# Reading a Predicted Antibody Interface, One Step at a Time

Our target is a cold shock domain-containing protein from an Actinomycetes bacterium.

Target sequence: MKGVMLWFDEAKDYGFILTEDEERLYVNRDGFVDGAPVGRCARLPVRLMVAERDGRRMATEVSLVSEEPHGRARRRSTAIRASWR

Starting antibody, heavy and light variable domains, each numbered sequentially from 1: VH: EVKLLESGPGLVQPSQTLSLTCTVSGFSLTSNDVSWVRQPPGKGLEWIAAIYYDGGTAYNSALKSRLSINRDTSKSQVFLKMNSLQTEDTAIYFCTRTNPNSGFTYWGPGTMVTVSS VL: DIQMTQSPPSLSASLGDKVTITCQASQDIHTEFAWYQQKPGKAPRQLIRYAFVRSLGTPSRFSGSGSGRDFSFSISNVASEDIASYYCLQILSLSTFGAGTKLEIK

The predicted pose of the binder on its target:
């Protein structure tokens, strides 16, 4: 399915995507195929799959839709617990 | 059909306690958050309190010592109390539904509260 | 606490103008940010959510942009029904409205 990035926090290793169905989905660094976006990412188009974890829906297999290749964000942090409502 | 309706005393005296009720329909308080927002005459909007779907609460820092928000989920009601009223608390008080996906999208019509001797 | 600085406090525009309102957050709020319209005597109406997403029923002449700390709201082709006050709102931590912008048509 399609969506757009709302934001991604590089320090906390999580963010949110707004899907074409108007759902706000949590995404962590591991949810990205080619690494999380670096810097401001609001409105960047993505393709994604939806998964369920602990009864919560989240984005997985997220790929940025771009005309040019982007540098992939490196994993530098330890495992991060996601917090969402 | 989502609806929110505020009810309150209209006129109160300084130092008294304000009690407001928000009666909701068309959604569950256990799946949605409710906030209170006030607006003094001719002034801007001020968020003052929220009660979340899980029963957690949050308050505007400047008003926190005077505020209490509670709910009765079986009656679909949210209650706001404000102690030690002052004339500066004169405002229209709105309740509004919030959730992570949409923000403040449904509002009641508001209820006027006048704090005067 | 997060403070929101909204500018300008008032605007006067002619029909058909483009107008722009700005808000600045005291800290990074990502896109946890919305714009509201309030007509005299009525409850506020959400126009834009997530800084840039038009809410249902919002005309396309209304737009929002920005992320982080700096946000803009624009009305293209201002119409007489756009006479209202406009407020920004952050919802990242607690909630904070900007002071508002009153739009008048001359």
């Amino acid at each position: 399915m399609k969506g757009v990035m709302l934001w991604f926090d590089e320090a906390k290793d999580y963010g949110f995507i707004l899907t074409e169905d108007e759902e706000r989905l949590y995404v962590n660094r591991d949810g990205f195929v080619d690494g999380a976006p670096v810097g401001r990412c609001a409105r960047l188009p993505v393709r994604l799959m939806v998964a369920e974890r602990d009864g919560r829906r989240m984005a997985t297999e997220v790929s940025l839709v771009s005309e040019e290749p982007h540098g992939r964000a490196r994993r530098r942090s330890t495992a991060i617990r996601a917090s969402w409502r | 059909e989502v609806k929110l309706l505020e009810s309150g005393p209209g006129l109160v005296q300084p130092s008294q306690t304000l009690s407001l009720t928000c009666t909701v329909s068309g959604f569950s308080l256990t799946s949605n958050d409710v906030s209170w927002v006030r607006q003094p005459p001719g002034k801007g909007l001020e968020w003052i309190a929220a009660i979340y779907y899980d029963g957690g609460t949050a308050y505007n820092s400047a008003l926190k010592s005077r505020l209490s928000i509670n709910r009765d989920t079986s009656k679909s009601q949210v209650f706001l109390k404000m102690n030690s009223l002052q004339t500066e608390d004169t405002a229209i008080y709105f309740c509004t539904r919030t959730n992570p996906n949409s923000g403040f999208t449904y509002w009641g019509p508001g209820t006027m509260v006048t704090v005067s001797s | 606490d997060i403070q929101m600085t909204q500018s300008p406090p008032s605007l006067s525009a002619s029909l058909g103008d483009k107008v722009t309102i700005t808000c600045q957050a005291s800290q990074d709020i990502h896109t946890e940010f919305a714009w509201y319209q309030q007509k005299p005597g009525k409850a506020p109406r959400q126009l834009i959510r997530y800084a840039f997403v038009r809410s249902l029923g919002t005309p396309s002449r209304f737009s929002g942009s920005g992320s982080g700390r700096d946000f803009s709201f624009s009305i293209s082709n201002v119409a007489s029904e756009d006479i209202a006050s406009y407020y920004c709102l952050q919802i990242l931590s607690l909630s904070t409205f900007g002071a508002g912008t009153k739009l008048e048509i001359k």

Every structure and every verdict on binding in this talk is computed from predicted complexes, not measured, so whether any of these designs really binds is unknown.

## The light chain's first and second loops

Step one makes two light-chain mutations, Phe52Leu and Val53Ile. The pair ranks far worse than the starting design, which therefore remains the current lead. In that lead, light Phe52 packs against the target's Val4, Leu6, Ala42 and Arg43, while light Val53 sits against Leu18. With both changed, the model no longer settles on a reliable binding mode. Leucine is greasy but has no aromatic ring, so poorer cover of that patch is a plausible cause, though isoleucine at 53 may share the blame.

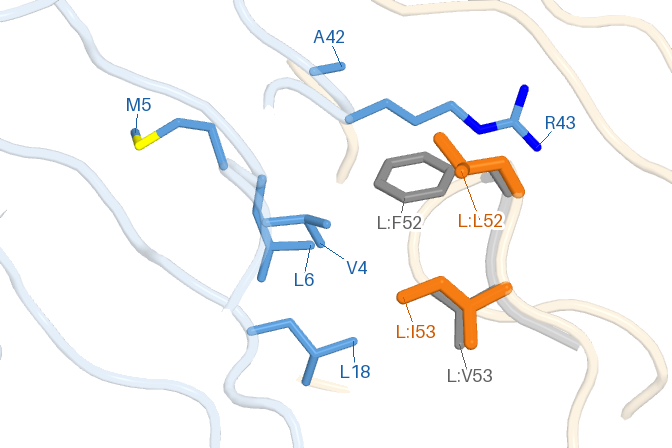
Light Phe52Leu and Val53Ile, with the old side chains in gray, the new ones in orange and target residues including Val4, Leu6, Leu18 and Arg43 in blue. These views use one predicted model apiece and draw its polar contacts as dashes; a bond that most other predictions lack is treated as absent in the text.

Step two keeps light Phe52Leu but pairs it with light Thr31Leu. This double mutant is also predicted to bind far worse, and the lead is unchanged. Thr31, in the first light loop, uses its side chain to hydrogen-bond to the backbone of the target's Leu6. Leucine cannot make that bond, which probably hurts, but the loss of the Phe52 ring comes with it and the two effects cannot be separated.

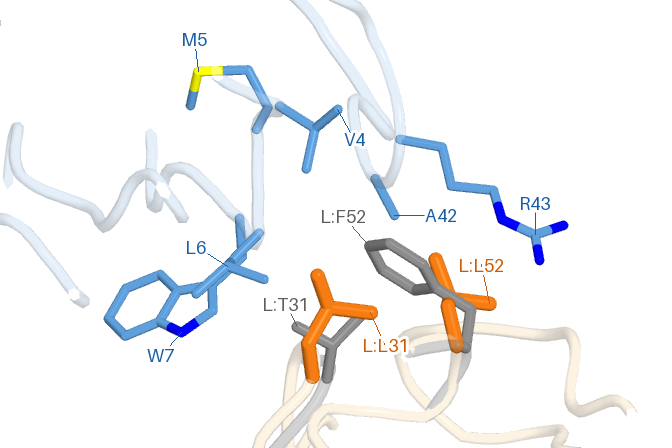
Light Phe52Leu and Thr31Leu, drawn with the target's Val4, Leu6, Trp7, Ala42 and Arg43.

## Charged contacts on both chains

Next come four mutations together: heavy Asp33Lys and Asn101Leu, light His30Phe and Arg49Met. The combination is predicted to destabilize the complex badly, so we go back to the same lead. There, heavy Asp33 forms a salt bridge with the target's Arg85, and light Arg49 forms one with Glu22. Heavy Asn101 hydrogen-bonds to the backbone of Arg24, and light His30 packs on Trp7 and Asp9. A lysine facing Arg85 would set positive against positive, a likely problem among several.

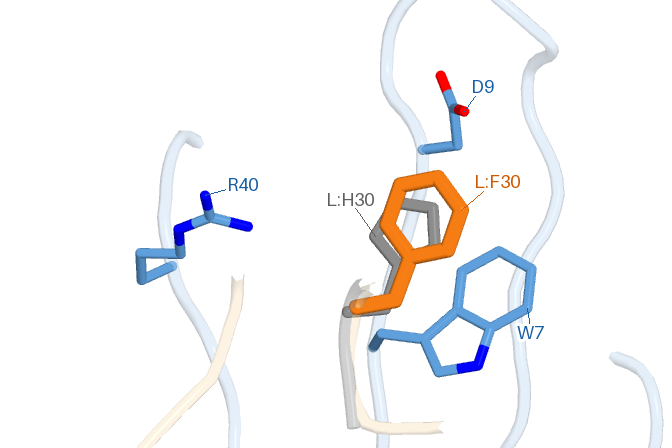
Light His30Phe, drawn with the target's Trp7, Asp9 and Arg40.

Two light-chain mutations follow, Glu32Tyr and Arg49Phe, and they make a far poorer predicted binder; the lead stands. Light Glu32 pairs with the positive Arg24 of the target and hydrogen-bonds to Trp7, while light Arg49 pairs with the negative Glu22. Both replacements are uncharged, so both salt bridges become impossible. That is the simplest reading of the result.

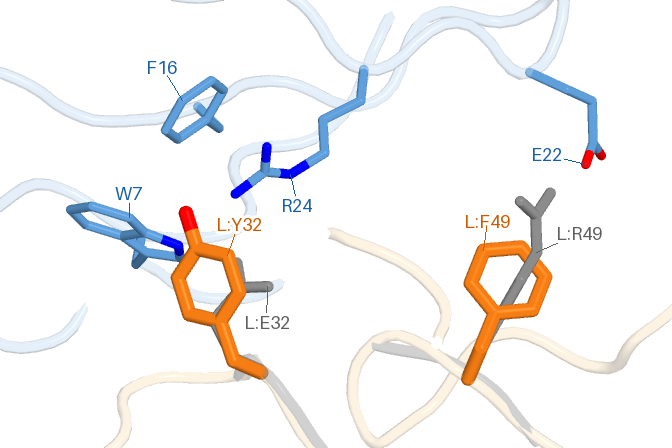
Light Glu32Tyr and Arg49Phe, drawn with the target's Trp7, Phe16, Glu22 and Arg24.

The fifth step combines heavy Tyr53Phe and Asn101Leu with light Asp28Glu and Glu32Lys. It ranks far worse, and nothing is carried forward. Heavy Tyr53 has only slight contact with the target's Arg56 and Arg85, and light Asp28Glu keeps the negative charge that pairs with Arg40. The most suspicious change is light Glu32Lys, which puts a positive charge where a negative one had been matching Arg24. Heavy Asn101Leu also gives up a polar contact near the same arginine.

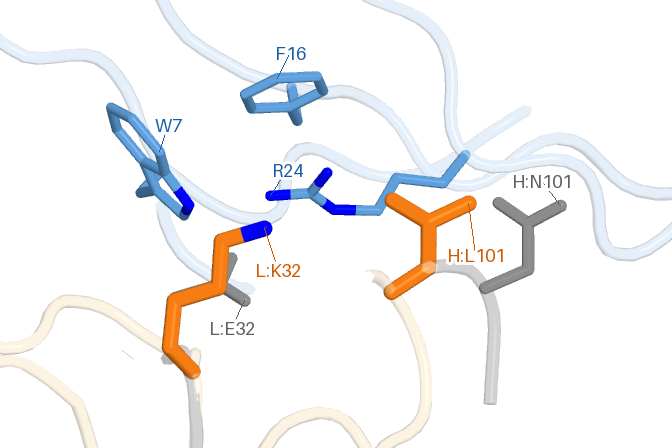
Heavy Asn101Leu and light Glu32Lys, drawn with the target's Trp7, Phe16 and Arg24.

Now heavy Tyr52Asp is joined by light Asp28Glu, Tyr50His and Phe52Leu. The predicted binding is far worse again, and the lead holds. Light Tyr50 packs on the target's Leu6, Leu18 and Arg24, next to the patch covered by light Phe52, and heavy Tyr52 rests on Arg85. Histidine is smaller and more polar than tyrosine, so the light chain may cover these hydrophobic residues less well, but four simultaneous changes leave no single culprit.

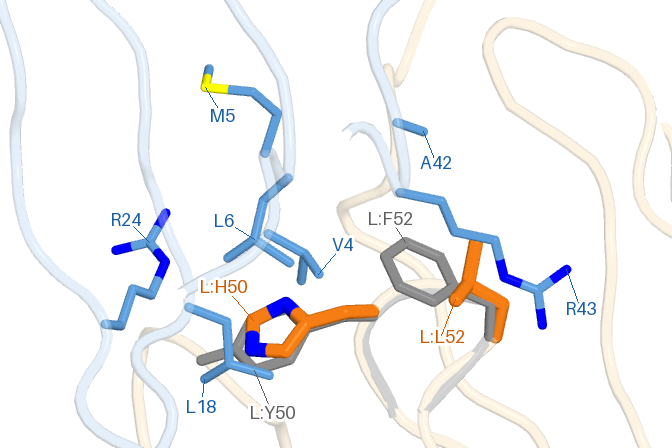
Light Phe52Leu and Tyr50His, drawn with the target's Val4, Leu6, Leu18, Arg24 and Arg43.

## The third loops, heavy and light

Step seven changes one residue in each third loop: heavy Asn101Arg and light Leu92His. This version is a better predicted binder and becomes the current lead. The pose shifts, and heavy Arg101 now packs on the target's Arg24 in place of Asn101's hydrogen bond to its backbone. Light Asp28 loses its salt bridge with Arg40, and light Glu32 loses its hydrogen bond to Trp7. Light residue 92 has no steady target contact before or after. Two like charges sit close together at Arg24, so the contacts do not readily explain the gain.

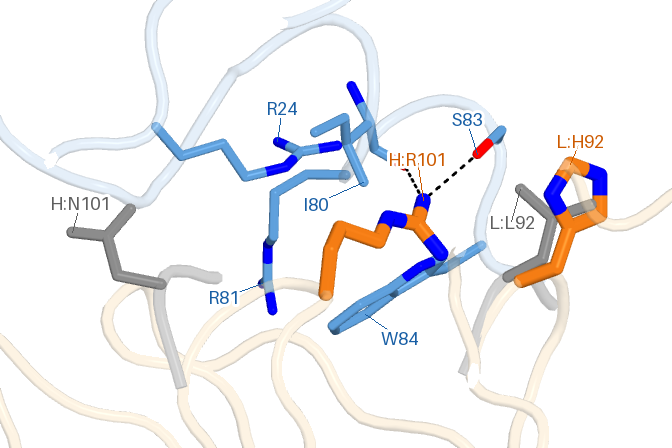
Heavy Asn101Arg and light Leu92His, drawn with the target's Arg24, Ile80, Arg81, Ser83 and Trp84.

## Heavy-chain loops and light Phe52

From this new lead, heavy Ser31Leu, Asn32Val and Tyr52Val are made along with light Ser93Gly. The result ranks far worse, so the lead is kept. None of the four original residues has a steady contact with the target in the shifted pose; even heavy Tyr52 no longer rests on Arg85. The contacts therefore give no explanation for the drop.

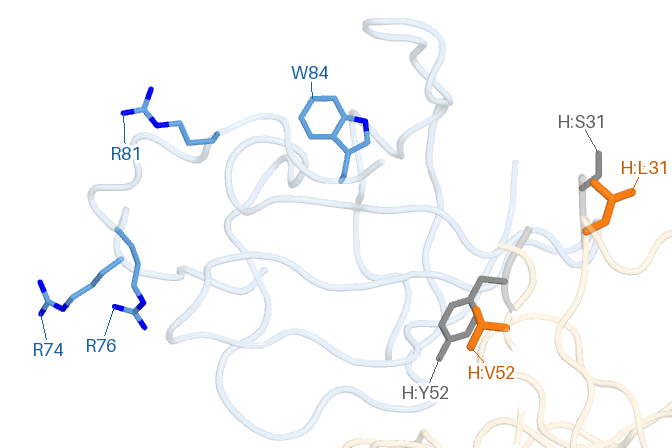
Heavy Tyr52Val and Ser31Leu, drawn with the target's Arg74, Arg76, Arg81 and Trp84.

Heavy Ser31Val and light Phe52Met come next, and they are predicted to destabilize the complex strongly. The lead does not move. Heavy Ser31 has no steady contact to lose, whereas light Phe52 still covers Val4, Leu6, Ala42 and Arg43 of the target. Methionine is hydrophobic and flexible but not aromatic, so the missing ring is again a reasonable suspect.

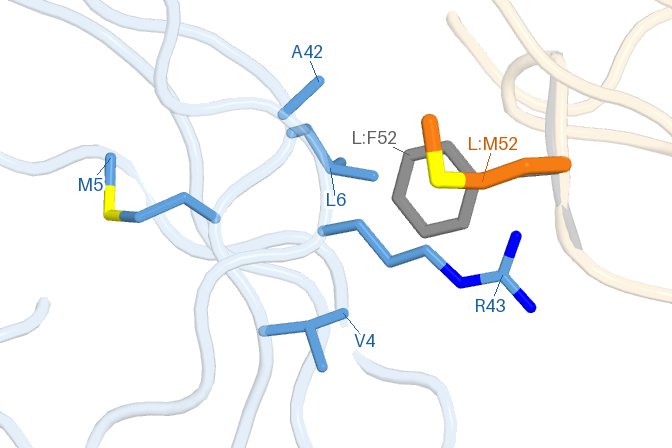
Light Phe52Met, drawn with the target's Val4, Met5, Leu6, Ala42 and Arg43.

## Heavy position 101 and its partners

Step ten brings three heavy-chain mutations, Asp33Gly, Arg101Tyr and Thr105Asp, plus light Ile91Val. Together they rank far better, and this design takes over as the current lead. Heavy Tyr101 still packs on the target's Arg24, but without a positive charge of its own, so relief from repulsion is a likely contributor. The other three positions show no steady contact before or after. The pose shifts once more, and light Tyr50 gives up its contact with Arg24. Because the mutations arrive together, the credit stays shared.

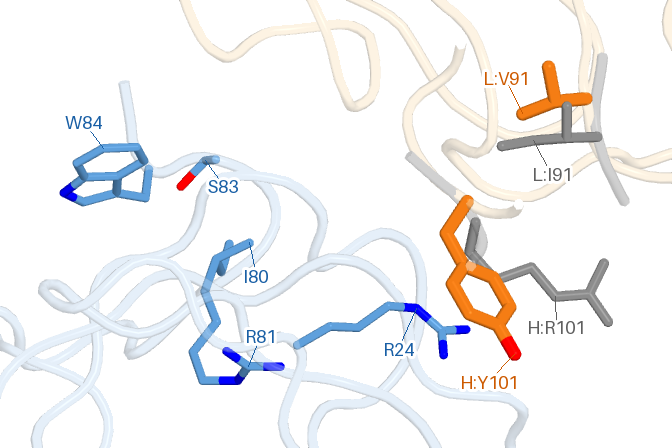
Heavy Arg101Tyr and light Ile91Val, drawn with the target's Arg24, Ile80, Arg81, Ser83 and Trp84.

Heavy Tyr101Lys and light His30Ile are tried on this lead, and the pair is predicted to bind far worse. We keep heavy Tyr101, which packs on the target's Arg24, and light His30, which packs on Trp7. Lysine brings a positive charge back beside Arg24 and removes the ring. Charge may matter, but an arginine was accepted here earlier, so it cannot be the whole story.

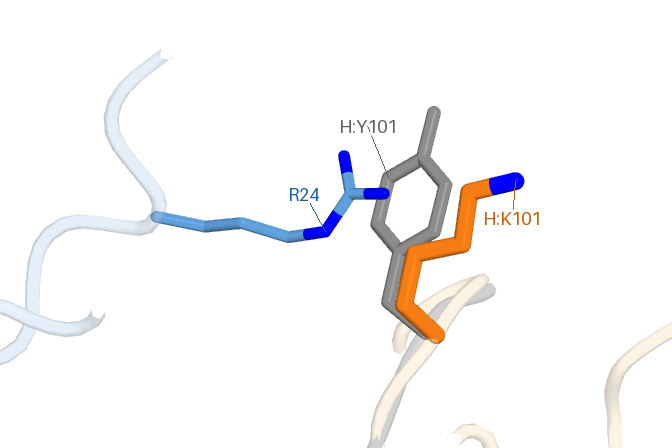
Heavy Tyr101Lys, drawn with the target's Arg24.

The following step mutates heavy Tyr101Ser and light Thr31Trp, Arg49Tyr and Phe52Tyr. It is a far poorer predicted binder, and the lead survives. Serine is too small to replace tyrosine's packing on Arg24, and light Arg49Tyr ends the salt bridge with the target's Glu22. Light Phe52Tyr keeps the ring but adds a polar hydroxyl near a largely hydrophobic patch. Any of these could contribute, as could the bulky tryptophan replacing Thr31.

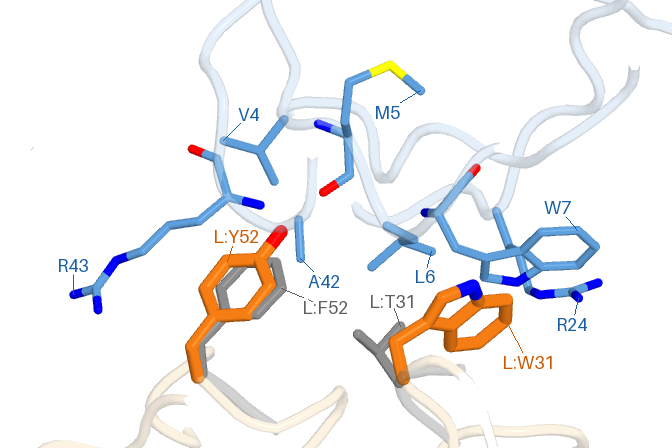
Light Phe52Tyr and Thr31Trp, drawn with the target's Val4, Leu6, Trp7, Arg24 and Arg43.

## The light-chain cluster around positions 49 and 50

Four light-chain mutations now go in at once: Thr31Val, Glu32Asp, Arg49Lys and Tyr50Pro. The design ranks far worse and is dropped. Two of the swaps preserve charge: aspartate could still pair with the target's Arg24, and lysine with Glu22. Valine, however, cannot replace Thr31's side-chain hydrogen bond to the backbone of Leu6, and proline takes away the aromatic ring that packs on Leu6 and Leu18. Those two losses look the more serious.

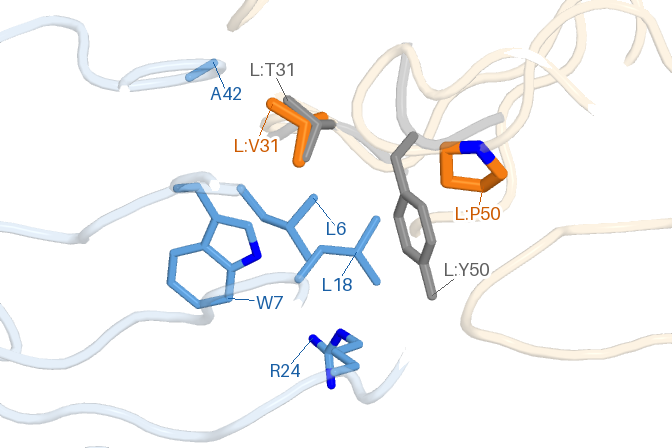
Light Thr31Val and Tyr50Pro, drawn with the target's Leu6, Trp7, Leu18, Arg24 and Ala42.

Another light-chain set follows: His30Gly, Arg49Gln, Tyr50Trp and Phe52Tyr. Its predicted binding is far worse, leaving the lead in place. Glycine has no side chain to pack on the target's Trp7, and glutamine has no charge to pair with Glu22. Positions 50 and 52 stay aromatic, which suggests that rings alone do not rescue the interface.

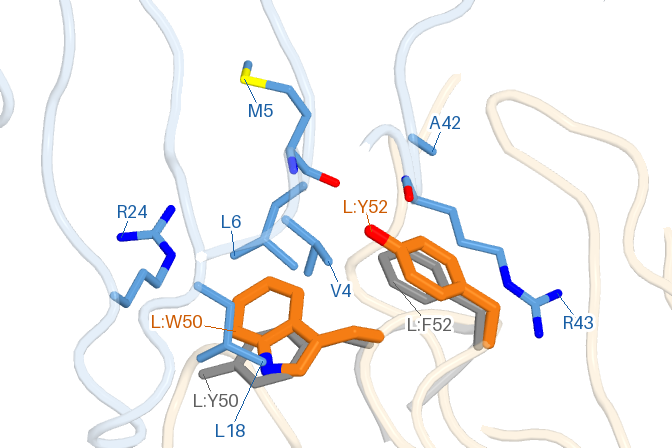
Light Phe52Tyr and Tyr50Trp, drawn with the target's Val4, Leu6, Leu18, Arg24 and Arg43.

Step fifteen is smaller, with light Arg49Gly and Tyr50Phe. Even so, it is predicted to destabilize the complex greatly, and the lead is retained. Phenylalanine keeps the ring beside the target's Leu6 and Leu18 and loses only a hydroxyl. Glycine abolishes the salt bridge with Glu22, so the more probable cause is at position 49.

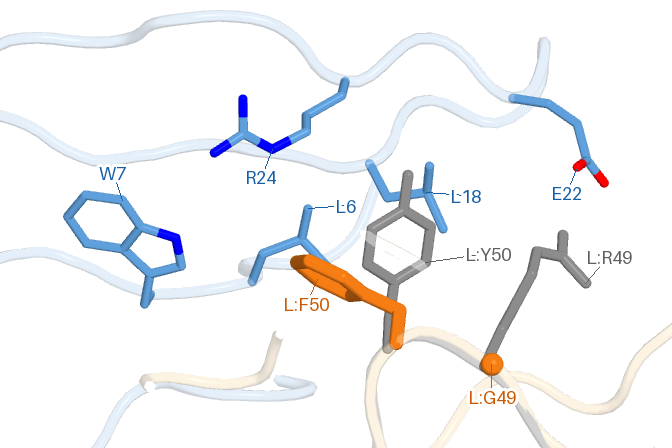
Light Tyr50Phe and Arg49Gly, drawn with the target's Leu6, Trp7, Leu18, Glu22 and Arg24.

Heavy Tyr101Gln and light Tyr50Trp make up step sixteen, which ranks far worse than the current lead. Here the model does show an interface. Heavy Gln101 hydrogen-bonds to the target's Trp7 and packs on Trp7, Phe16 and Arg24, and light His30 regains contact with Asp9. In exchange, light Glu32 loses its salt bridge with Arg24, light Phe52 loses Leu6, and light Trp50 touches Leu6 and Arg24 but not Leu18. The new contacts apparently do not make up for the lost charge pair and hydrophobic cover.

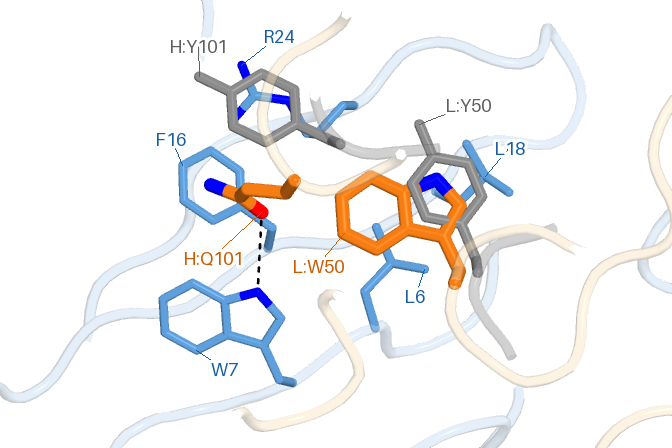
Light Tyr50Trp and heavy Tyr101Gln, drawn with the target's Leu6, Trp7, Phe16, Leu18 and Arg24.

## What this target wants from a binder

That was the last step, so the design from step ten is the overall best, predicted to bind far better than the start, with moderate confidence in its modelled interface.

Final sequence: VH: EVKLLESGPGLVQPSQTLSLTCTVSGFSLTSNGVSWVRQPPGKGLEWIAAIYYDGGTAYNSALKSRLSINRDTSKSQVFLKMNSLQTEDTAIYFCTRTNPYSGFDYWGPGTMVTVSS VL: DIQMTQSPPSLSASLGDKVTITCQASQDIHTEFAWYQQKPGKAPRQLIRYAFVRSLGTPSRFSGSGSGRDFSFSISNVASEDIASYYCLQVHSLSTFGAGTKLEIK

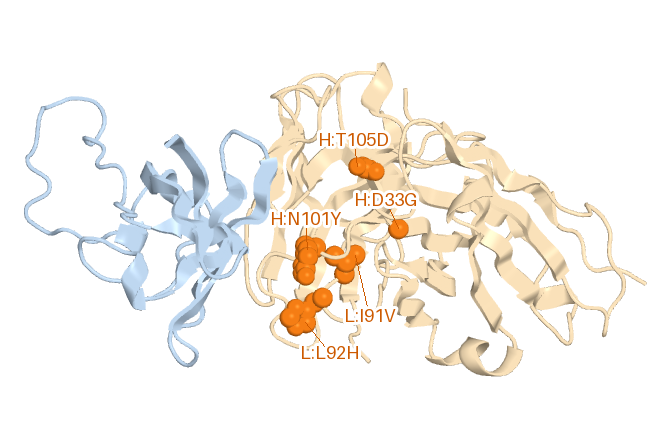
The whole final complex, with the target in pale blue, the binder in pale orange and the side chains that differ from the start as orange spheres.

The predictions favor a mostly light-chain interface. Light Phe52 and Tyr50 supply aromatic cover for the target's hydrophobic strand residues, with light Val53 beside them. No replacement tried at 52, whether leucine, methionine or tyrosine, appears in an improved design, nor does any at 50. Around them, the predictions favor a negative side chain at light 32 to face Arg24, a positive one at light 49 to face Glu22, a small hydrogen-bonding threonine at light 31, and histidine at light 30 against Trp7.

On the heavy chain, position 101 matters most. Tyrosine there, packing on Arg24 without a charge, appears in the best design; arginine appears in the intermediate one; leucine, lysine, serine and glutamine appear only in poorer ones. The salt bridges to Arg85 and Arg40 seem dispensable, since the best design lacks both.

What to avoid, then, is extra positive charge near this arginine-rich surface, loss of the charge pairs at light 32 and 49, and thinner hydrophobic cover at light 50 and 52. These lessons remain tentative: every step changed at least two residues, so no mutation was ever tested alone.